# Editing an antibody Fv against a plasmid stabilization system protein

The target was a plasmid stabilization system protein from Cytophagales.

Target sequence: MNLIWEPDAKEDVRLIYAQLYDHSPALADDWSDELEKKVTTLLNFPEMGRLVPELQIRFIREVFVRRFRLVYQYQDNVVRVLAIRPMGRPLGKI

Starting Fv, with VH and VL each numbered sequentially: VH: EVQLVESGGGLVQPGGSLRLSCAASGFTEKVKPMNWVRQAPGKGLEWVGQINKFIVFVTTHYAESVKGRFTISRDDSKNSLYLQMNSLKTEDTAVYYCARLPRKSEPEEDYWGQGTTVTVSS VL: DIVMTQTPLSLSVTPGQPASISCKSSQSLLYGGSKDYLNWVLQKPGQSPQRLIYEASNLDSGVPDRFSGSGSGTDFTLKISRVEAEDVGVYYCMQILYGFTFGQGTKLEIK

A model of the two together, with the target as the first chain:
Amino acid sequence: MNLIWEPDAKEDVRLIYAQLYDHSPALADDWSDELEKKVTTLLNFPEMGRLVPELQIRFIREVFVRRFRLVYQYQDNVVRVLAIRPMGRPLGKI
Amino acid sequence: EVQLVESGGGLVQPGGSLRLSCAASGFTEKVKPMNWVRQAPGKGLEWVGQINKFIVFVTTHYAESVKGRFTISRDDSKNSLYLQMNSLKTEDTAVYYCARLPRKSEPEEDYWGQGTTVTVSS
Amino acid sequence: DIVMTQTPLSLSVTPGQPASISCKSSQSLLYGGSKDYLNWVLQKPGQSPQRLIYEASNLDSGVPDRFSGSGSGTDFTLKISRVEAEDVGVYYCMQILYGFTFGQGTKLEIK
Repeated sequence: MNLIWEPDAKEDVRLIYAQLYDHSPALADDWSDELEKKVTTLLNFPEMGRLVPELQIRFIREVFVRRFRLVYQYQDNVVRVLAIRPMGRPLGKI
Repeated sequence: EVQLVESGGGLVQPGGSLRLSCAASGFTEKVKPMNWVRQAPGKGLEWVGQINKFIVFVTTHYAESVKGRFTISRDDSKNSLYLQMNSLKTEDTAVYYCARLPRKSEPEEDYWGQGTTVTVSS
Repeated sequence: DIVMTQTPLSLSVTPGQPASISCKSSQSLLYGGSKDYLNWVLQKPGQSPQRLIYEASNLDSGVPDRFSGSGSGTDFTLKISRVEAEDVGVYYCMQILYGFTFGQGTKLEIK
């Protein structure tokens, strides 16, 4: 099972971590731990995520990390993380 | 067996530079925040800074007293942590520990090295 | 910056007697209404520091039950119900919510 992070998804992680860290270093670390744990689980169960309602594309799914949507593609034994977006806001460009 | 071993301490003049190393071994977890903590002679513990690596990037954070003069780095291929100290002052004289300090609400143990002594004196 | 203030800075205790150390934080360490991000650390003579208590009141594995921690928010207390010779050292409170900050330390000695 291959894991690929799109450059925009890496930047999403960096920005979210920085915002959380400005509030509390401990919360930023907790969020990053939960993100890593979720990604590990996802690599074992790549179809666990629901289809993204806004896109209606069969191979684009999401899982949740606290109040964030982790949007990924699963095809051909590859998990490709596309974006991380806040819940309760429009998805925006993927 | 978990071990942290500091090295690189010594005598240096004010304005000089010194690089400390911390060799880590025995950890089963790949990526955890690592810290430098110092203790001046006869004084209490002072946090110096932290390096944190997770999935896709590395961050560093520093105490105000060392910001701009000290730099923390890591070399994962050697399981090593470094503290580059520049523009040293007599106030930087201390025993320097590398430490893995638990995050909030975790029952994980802390781990401390034995320390390495830095003396900044004319 | 957050300030951690310990009192007293020095204690001299007869063996078998209780000891009490206060720690005050300039900001509340209670986050989410449920947990206090305050640890207690002991540095025995000639040794590296070692954590005793996490989240204000939880004893680490292997720490004797004569140690206890209490308090919430800004005011915290470490107690030793019966001081023993092995308890000698410097005790630090440490906040972990806003980075890391240690108190000044409390030196415990045997009379």

All structures here were predicted, and every binding outcome was computed from them rather than measured.

## Mutant 1: VH F57M

On this prediction, VH F57M in CDR-H2 made binding stronger. Phenylalanine had rested against V13, R14 and Y17 on a target helix, and methionine covered the same residues. VH F54 gained contact with target E36, while VH H61 lost its hydrogen bond to target Y21. A flexible hydrophobic chain may have fitted this surface better than a rigid ring. The edit was carried forward.

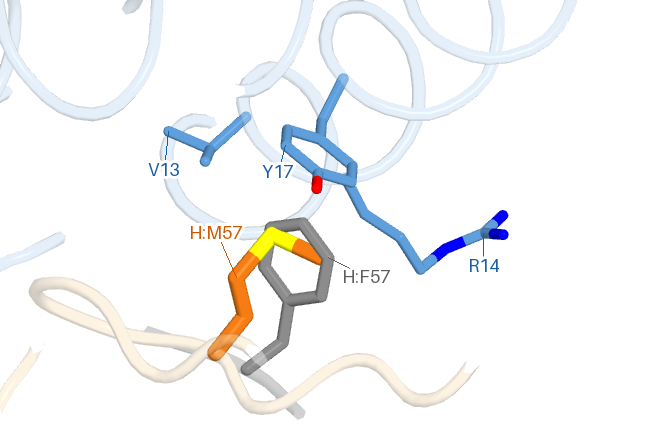
VH F57M with target V13, R14 and Y17, showing the old side chain in gray, the new one in orange and target residues in blue. In every panel, a dashed line is a polar contact in that particular model; the description keeps to bonds found in a majority of the models.

## Mutant 2: VL L97G

Our model estimated that VL L97G in CDR-L3 diminished binding relative to the best design so far. Leucine had formed backbone hydrogen bonds with target S24 and A26, whereas glycine only grazed target P25 and A26. The salt bridge from VH R103 to target D33 also disappeared. The leucine side chain probably helped hold the loop in position for bonding, and it was retained.

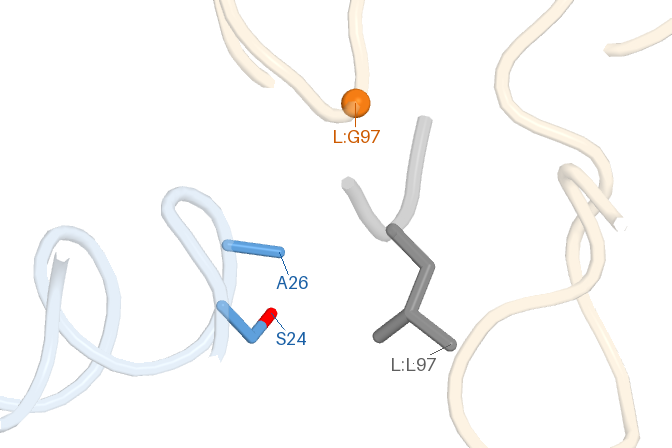
VL L97G with target S24 and A26.

## Mutant 3: VL Y31G

I called VL Y31G in CDR-L1 a predicted loser for binding the target. Tyrosine had leaned on target L27, but glycine made no lasting contact. Removing the ring likely left that hydrophobic leucine uncovered, and the edit was dropped.

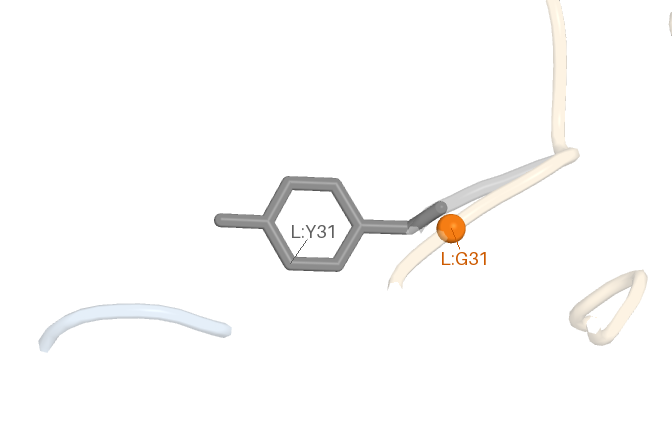
VL Y31G, with the old binder overlaid on the new pose and no target residue close enough to draw.

## Mutant 4: VL Y37F

The computed effect of VL Y37F in CDR-L1 on binding was essentially null. Neither ring touched the target consistently, although VH F54 lost contact with target E36. The tyrosine hydroxyl appeared dispensable in this design, but removing it brought no gain, so tyrosine stayed.

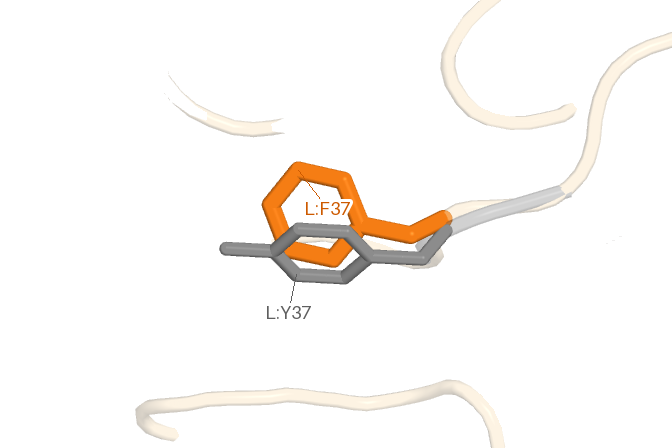
VL Y37F, with the old binder overlaid on the new pose and no target residue within drawing range.

## Mutant 5: VH I55Y

With VH I55Y in CDR-H2, affinity for the target was predicted to fall. Isoleucine had nestled among target W5, L35, E36 and V39. Tyrosine reached the same residues but lost the backbone hydrogen bond to E36. Its larger ring may have displaced the loop from this mostly hydrophobic patch. The edit was discarded.

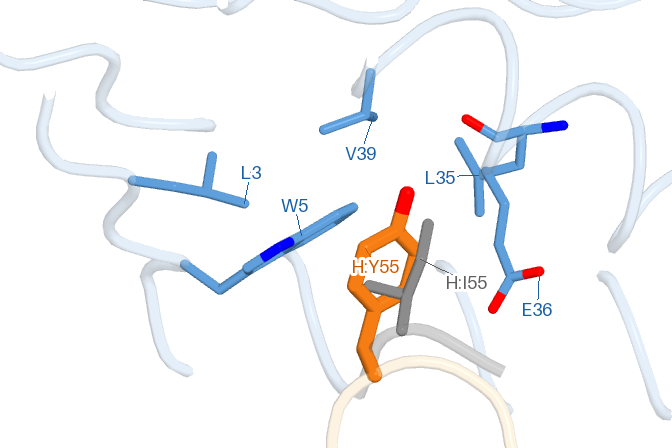
VH I55Y with target L3, W5, L35, E36 and V39.

## Mutant 6: VH F54K

On this prediction, VH F54K in CDR-H2 left binding about the same. Phenylalanine had lain against target V13, Y17, S32 and E36. Lysine kept the Y17 and S32 contacts, adding a hydrogen bond to S32 and a salt bridge with target D29. These polar gains plausibly offset the lost packing. The best design so far kept phenylalanine.

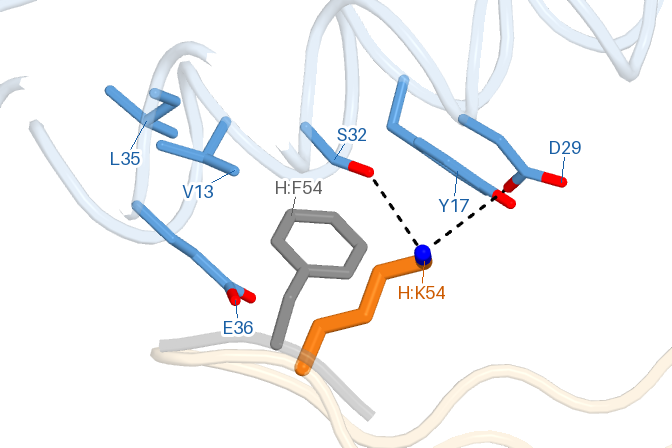
VH F54K with target V13, Y17, D29, S32, L35 and E36.

## Mutant 7: VH I55R

Our model estimated that VH I55R diminished binding. Arginine preserved the backbone hydrogen bond to target E36 and the contact with target V39, adding a salt bridge with E36 and a hydrogen bond to target T40. However, it gave up target W5 and L35, and VH F54 lost contact with E36. Together with the tyrosine mutant, this suggested that a compact hydrophobic fit mattered more here than extra polar bonds. Isoleucine stayed.

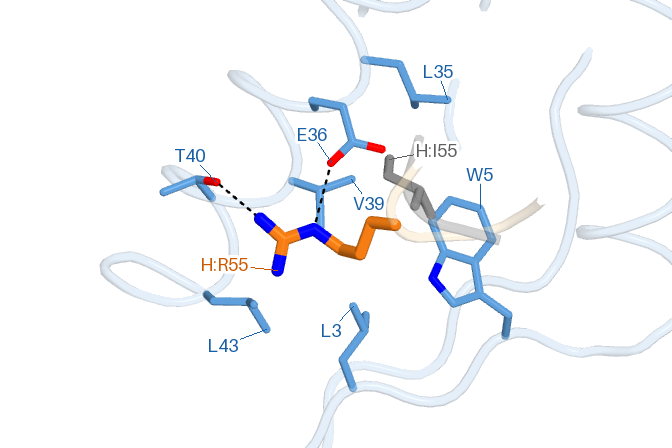
VH I55R with target residues including W5, L35, E36, V39 and T40.

## Mutant 8: VL L97S

I judged VL L97S a loser for predicted binding. Serine merely brushed target A26, and the backbone hydrogen bonds with target S24 and A26 vanished. VH H61 regained its hydrogen bond to target Y21 and VL Y31 met target D30, apparently without compensating. As with glycine, a small residue seemed unable to position the loop, so leucine remained.

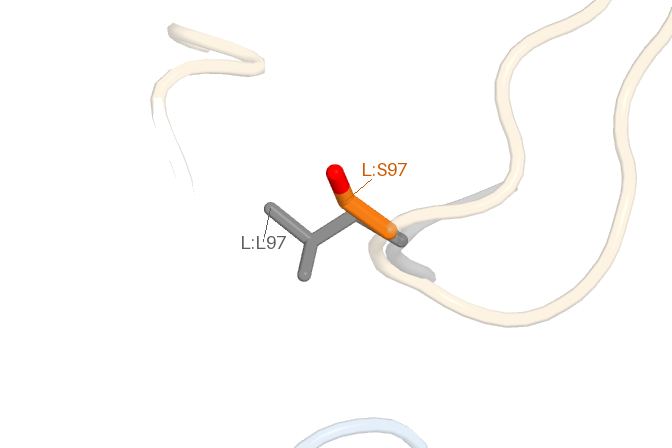
VL L97S, with the old binder overlaid on the new pose and no target residue near enough to show.

## Mutant 9: VL G99N

The computed effect of VL G99N in CDR-L3 on binding was favorable. Glycine had only skimmed target P25, while asparagine settled against target Y21 and hydrogen-bonded to it. Hydrogen bonds also formed from VH Q50 to target D29 and from VH N52 to target S32. VH R103 gained contact with target P25 but lost its salt bridge with target D33, and VH F54 lost contact with target E36.

A modest polar side chain appeared to supply a foothold that glycine could not, perhaps helping VH settle too. This edit joined VH F57M in the best design so far.

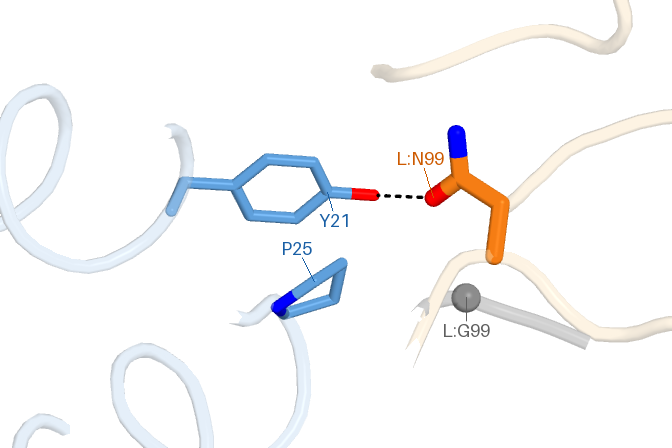
VL G99N with target Y21 and P25.

## Mutant 10: VL I96L

With VL I96L in CDR-L3, affinity was predicted to hold steady. Either isomer made only glancing contact with target A26. VH K104 lost a salt bridge with target D33 but also escaped the nearby positive charge of target K37, changes that may have cancelled. The edit was not kept.

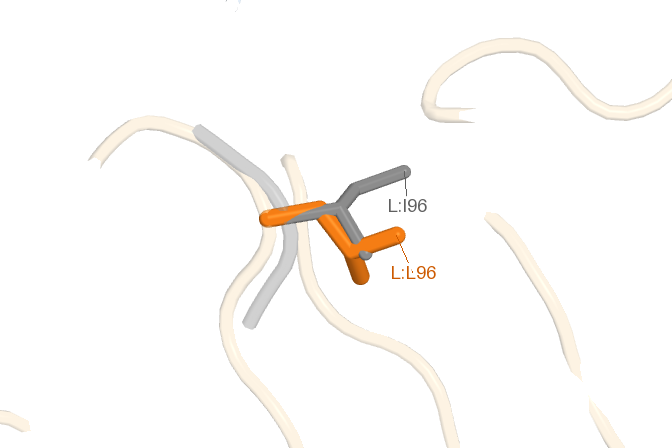
VL I96L, with no target residue close enough to draw.

## Mutant 11: VL Y37L

On this prediction, VL Y37L made binding much weaker. In the best design so far, this tyrosine now rested on target A26, which leucine hardly reached. VH K32 lost its salt bridge with target D33, and VH Q50 and N52 lost hydrogen bonds to target D29. New contacts elsewhere with target Y21, A26 and E36 did not make up the difference. Since phenylalanine had been tolerated earlier, the aromatic ring was probably the useful feature. Tyrosine stayed.

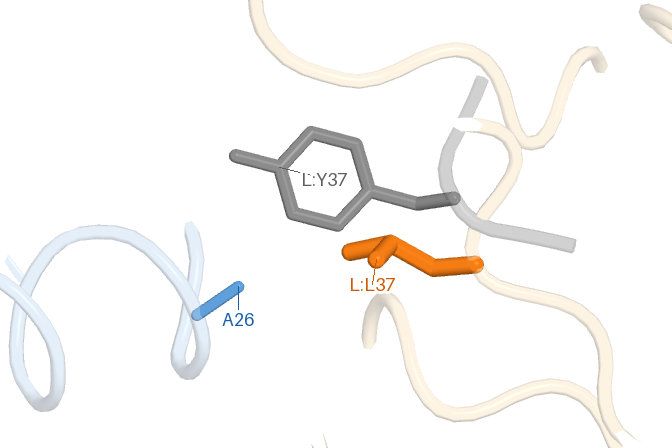
VL Y37L with target A26.

## Mutant 12: VH V31K

Our model estimated that VH V31K in CDR-H1 sharply diminished binding. Neither residue made a stable target contact, yet neighboring VH K32 lost its salt bridge with target D33, and VH Q50 and N52 lost their bonds to target D29. The long, charged lysine may have acted indirectly by disturbing the loop. Valine was retained.

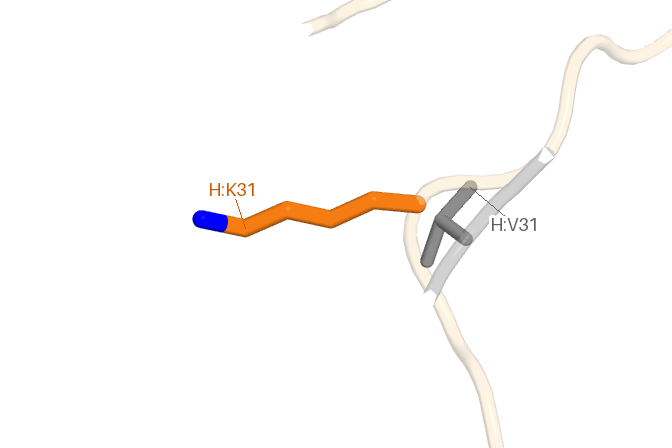
VH V31K, with no target residue within drawing range.

## Mutant 13: VL N99Y

I called VL N99Y a heavy loser for predicted binding. Like asparagine, tyrosine lay against target Y21 and hydrogen-bonded to it, so local contacts did not explain the drop. Farther away, VH K32, Q50 and N52 lost their bonds to target D33, D29 and Y17, respectively, while VH K104 paired with target D30 and VL Y31 met target A26. The bulkier ring may have shifted the whole Fv. Asparagine remained.

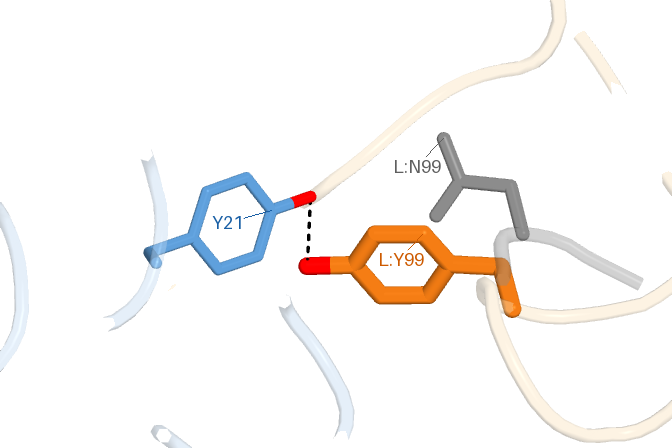
VL N99Y with target Y21, the old binder overlaid on the new pose.

## Mutant 14: VH E106Y

The computed effect of VH E106Y in CDR-H3 on binding was strongly unfavorable. Neither side chain engaged the target steadily, leaving no direct explanation. VH K32, Q50 and N52 again lost their bonds to target D33, D29 and Y17, although VH H61 bonded to target Y21. Glutamate may have supported the loop's shape, and it was kept.

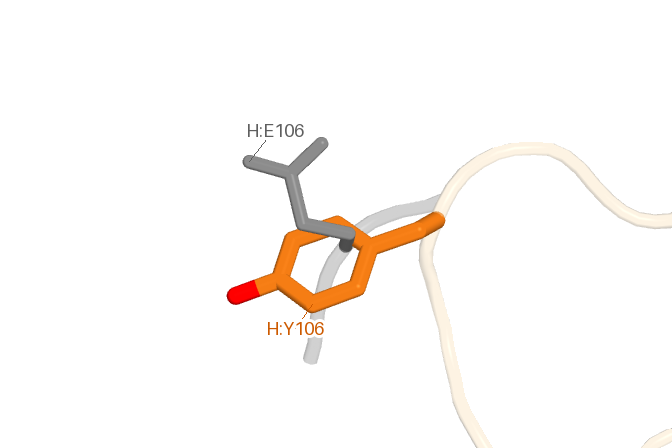
VH E106Y, with no target residue near enough to show.

## Mutant 15: VH Q50W

With VH Q50W in CDR-H2, affinity was expected to fall. Glutamine had hydrogen-bonded to target D29, whereas tryptophan only brushed target Y17. VH N52 lost its bonds to target Y17 and D29, and VH K32 its salt bridge with target D33, though contacts formed elsewhere with target Y21, A26 and D30. The large ring probably suited this polar cluster poorly, and the edit was dropped.

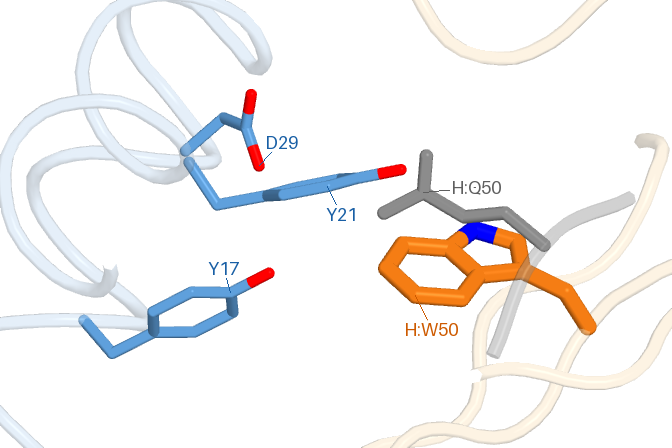
VH Q50W with target Y17, Y21 and D29.

## The final design

The best design overall carried VH F57M and VL G99N. Its predicted binding was far better than that of the starting Fv, with moderate confidence in the modelled interface.

Final sequence: VH: EVQLVESGGGLVQPGGSLRLSCAASGFTEKVKPMNWVRQAPGKGLEWVGQINKFIVMVTTHYAESVKGRFTISRDDSKNSLYLQMNSLKTEDTAVYYCARLPRKSEPEEDYWGQGTTVTVSS VL: DIVMTQTPLSLSVTPGQPASISCKSSQSLLYGGSKDYLNWVLQKPGQSPQRLIYEASNLDSGVPDRFSGSGSGTDFTLKISRVEAEDVGVYYCMQILYNFTFGQGTKLEIK

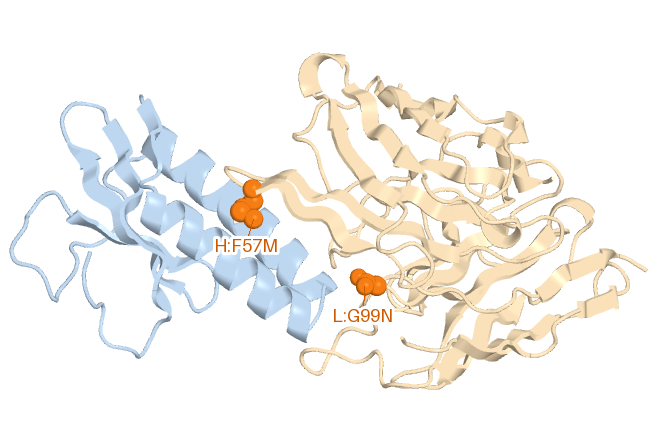
The final complex, with the target in pale blue, the binder in pale orange and the VH F57M and VL G99N side chains as orange spheres.

## What this target wants from a binder

The predictions favored a hydrophobic CDR-H2, with VH F54, I55, V56 and M57 covering target W5, V13, Y17, L35 and V39. Compact isoleucine suited VH 55, and flexible methionine suited VH 57. VH 54, at the edge of a polar region, accepted either phenylalanine or lysine.

For the target's acidic D29 and D33, the favored design offered hydrogen-bonding amides at VH Q50 and N52 and positive charges at VH K32, R103 and K104, though only Q50 among these was edited directly. On VL, the predictions favored asparagine at 99 against target Y21, leucine at 97 beside target S24 and A26, tyrosine at 31 against target L27, and an aromatic ring at 37.

They argued against shrinking VL 31 or 97, putting large rings at VH 50, VH 55 or VL 99, and trading the hydrophobic fit of VH 55 for a charge. They also favored leaving VH V31 and E106 alone: neither held the target directly, yet the edit tried at each greatly weakened predicted binding.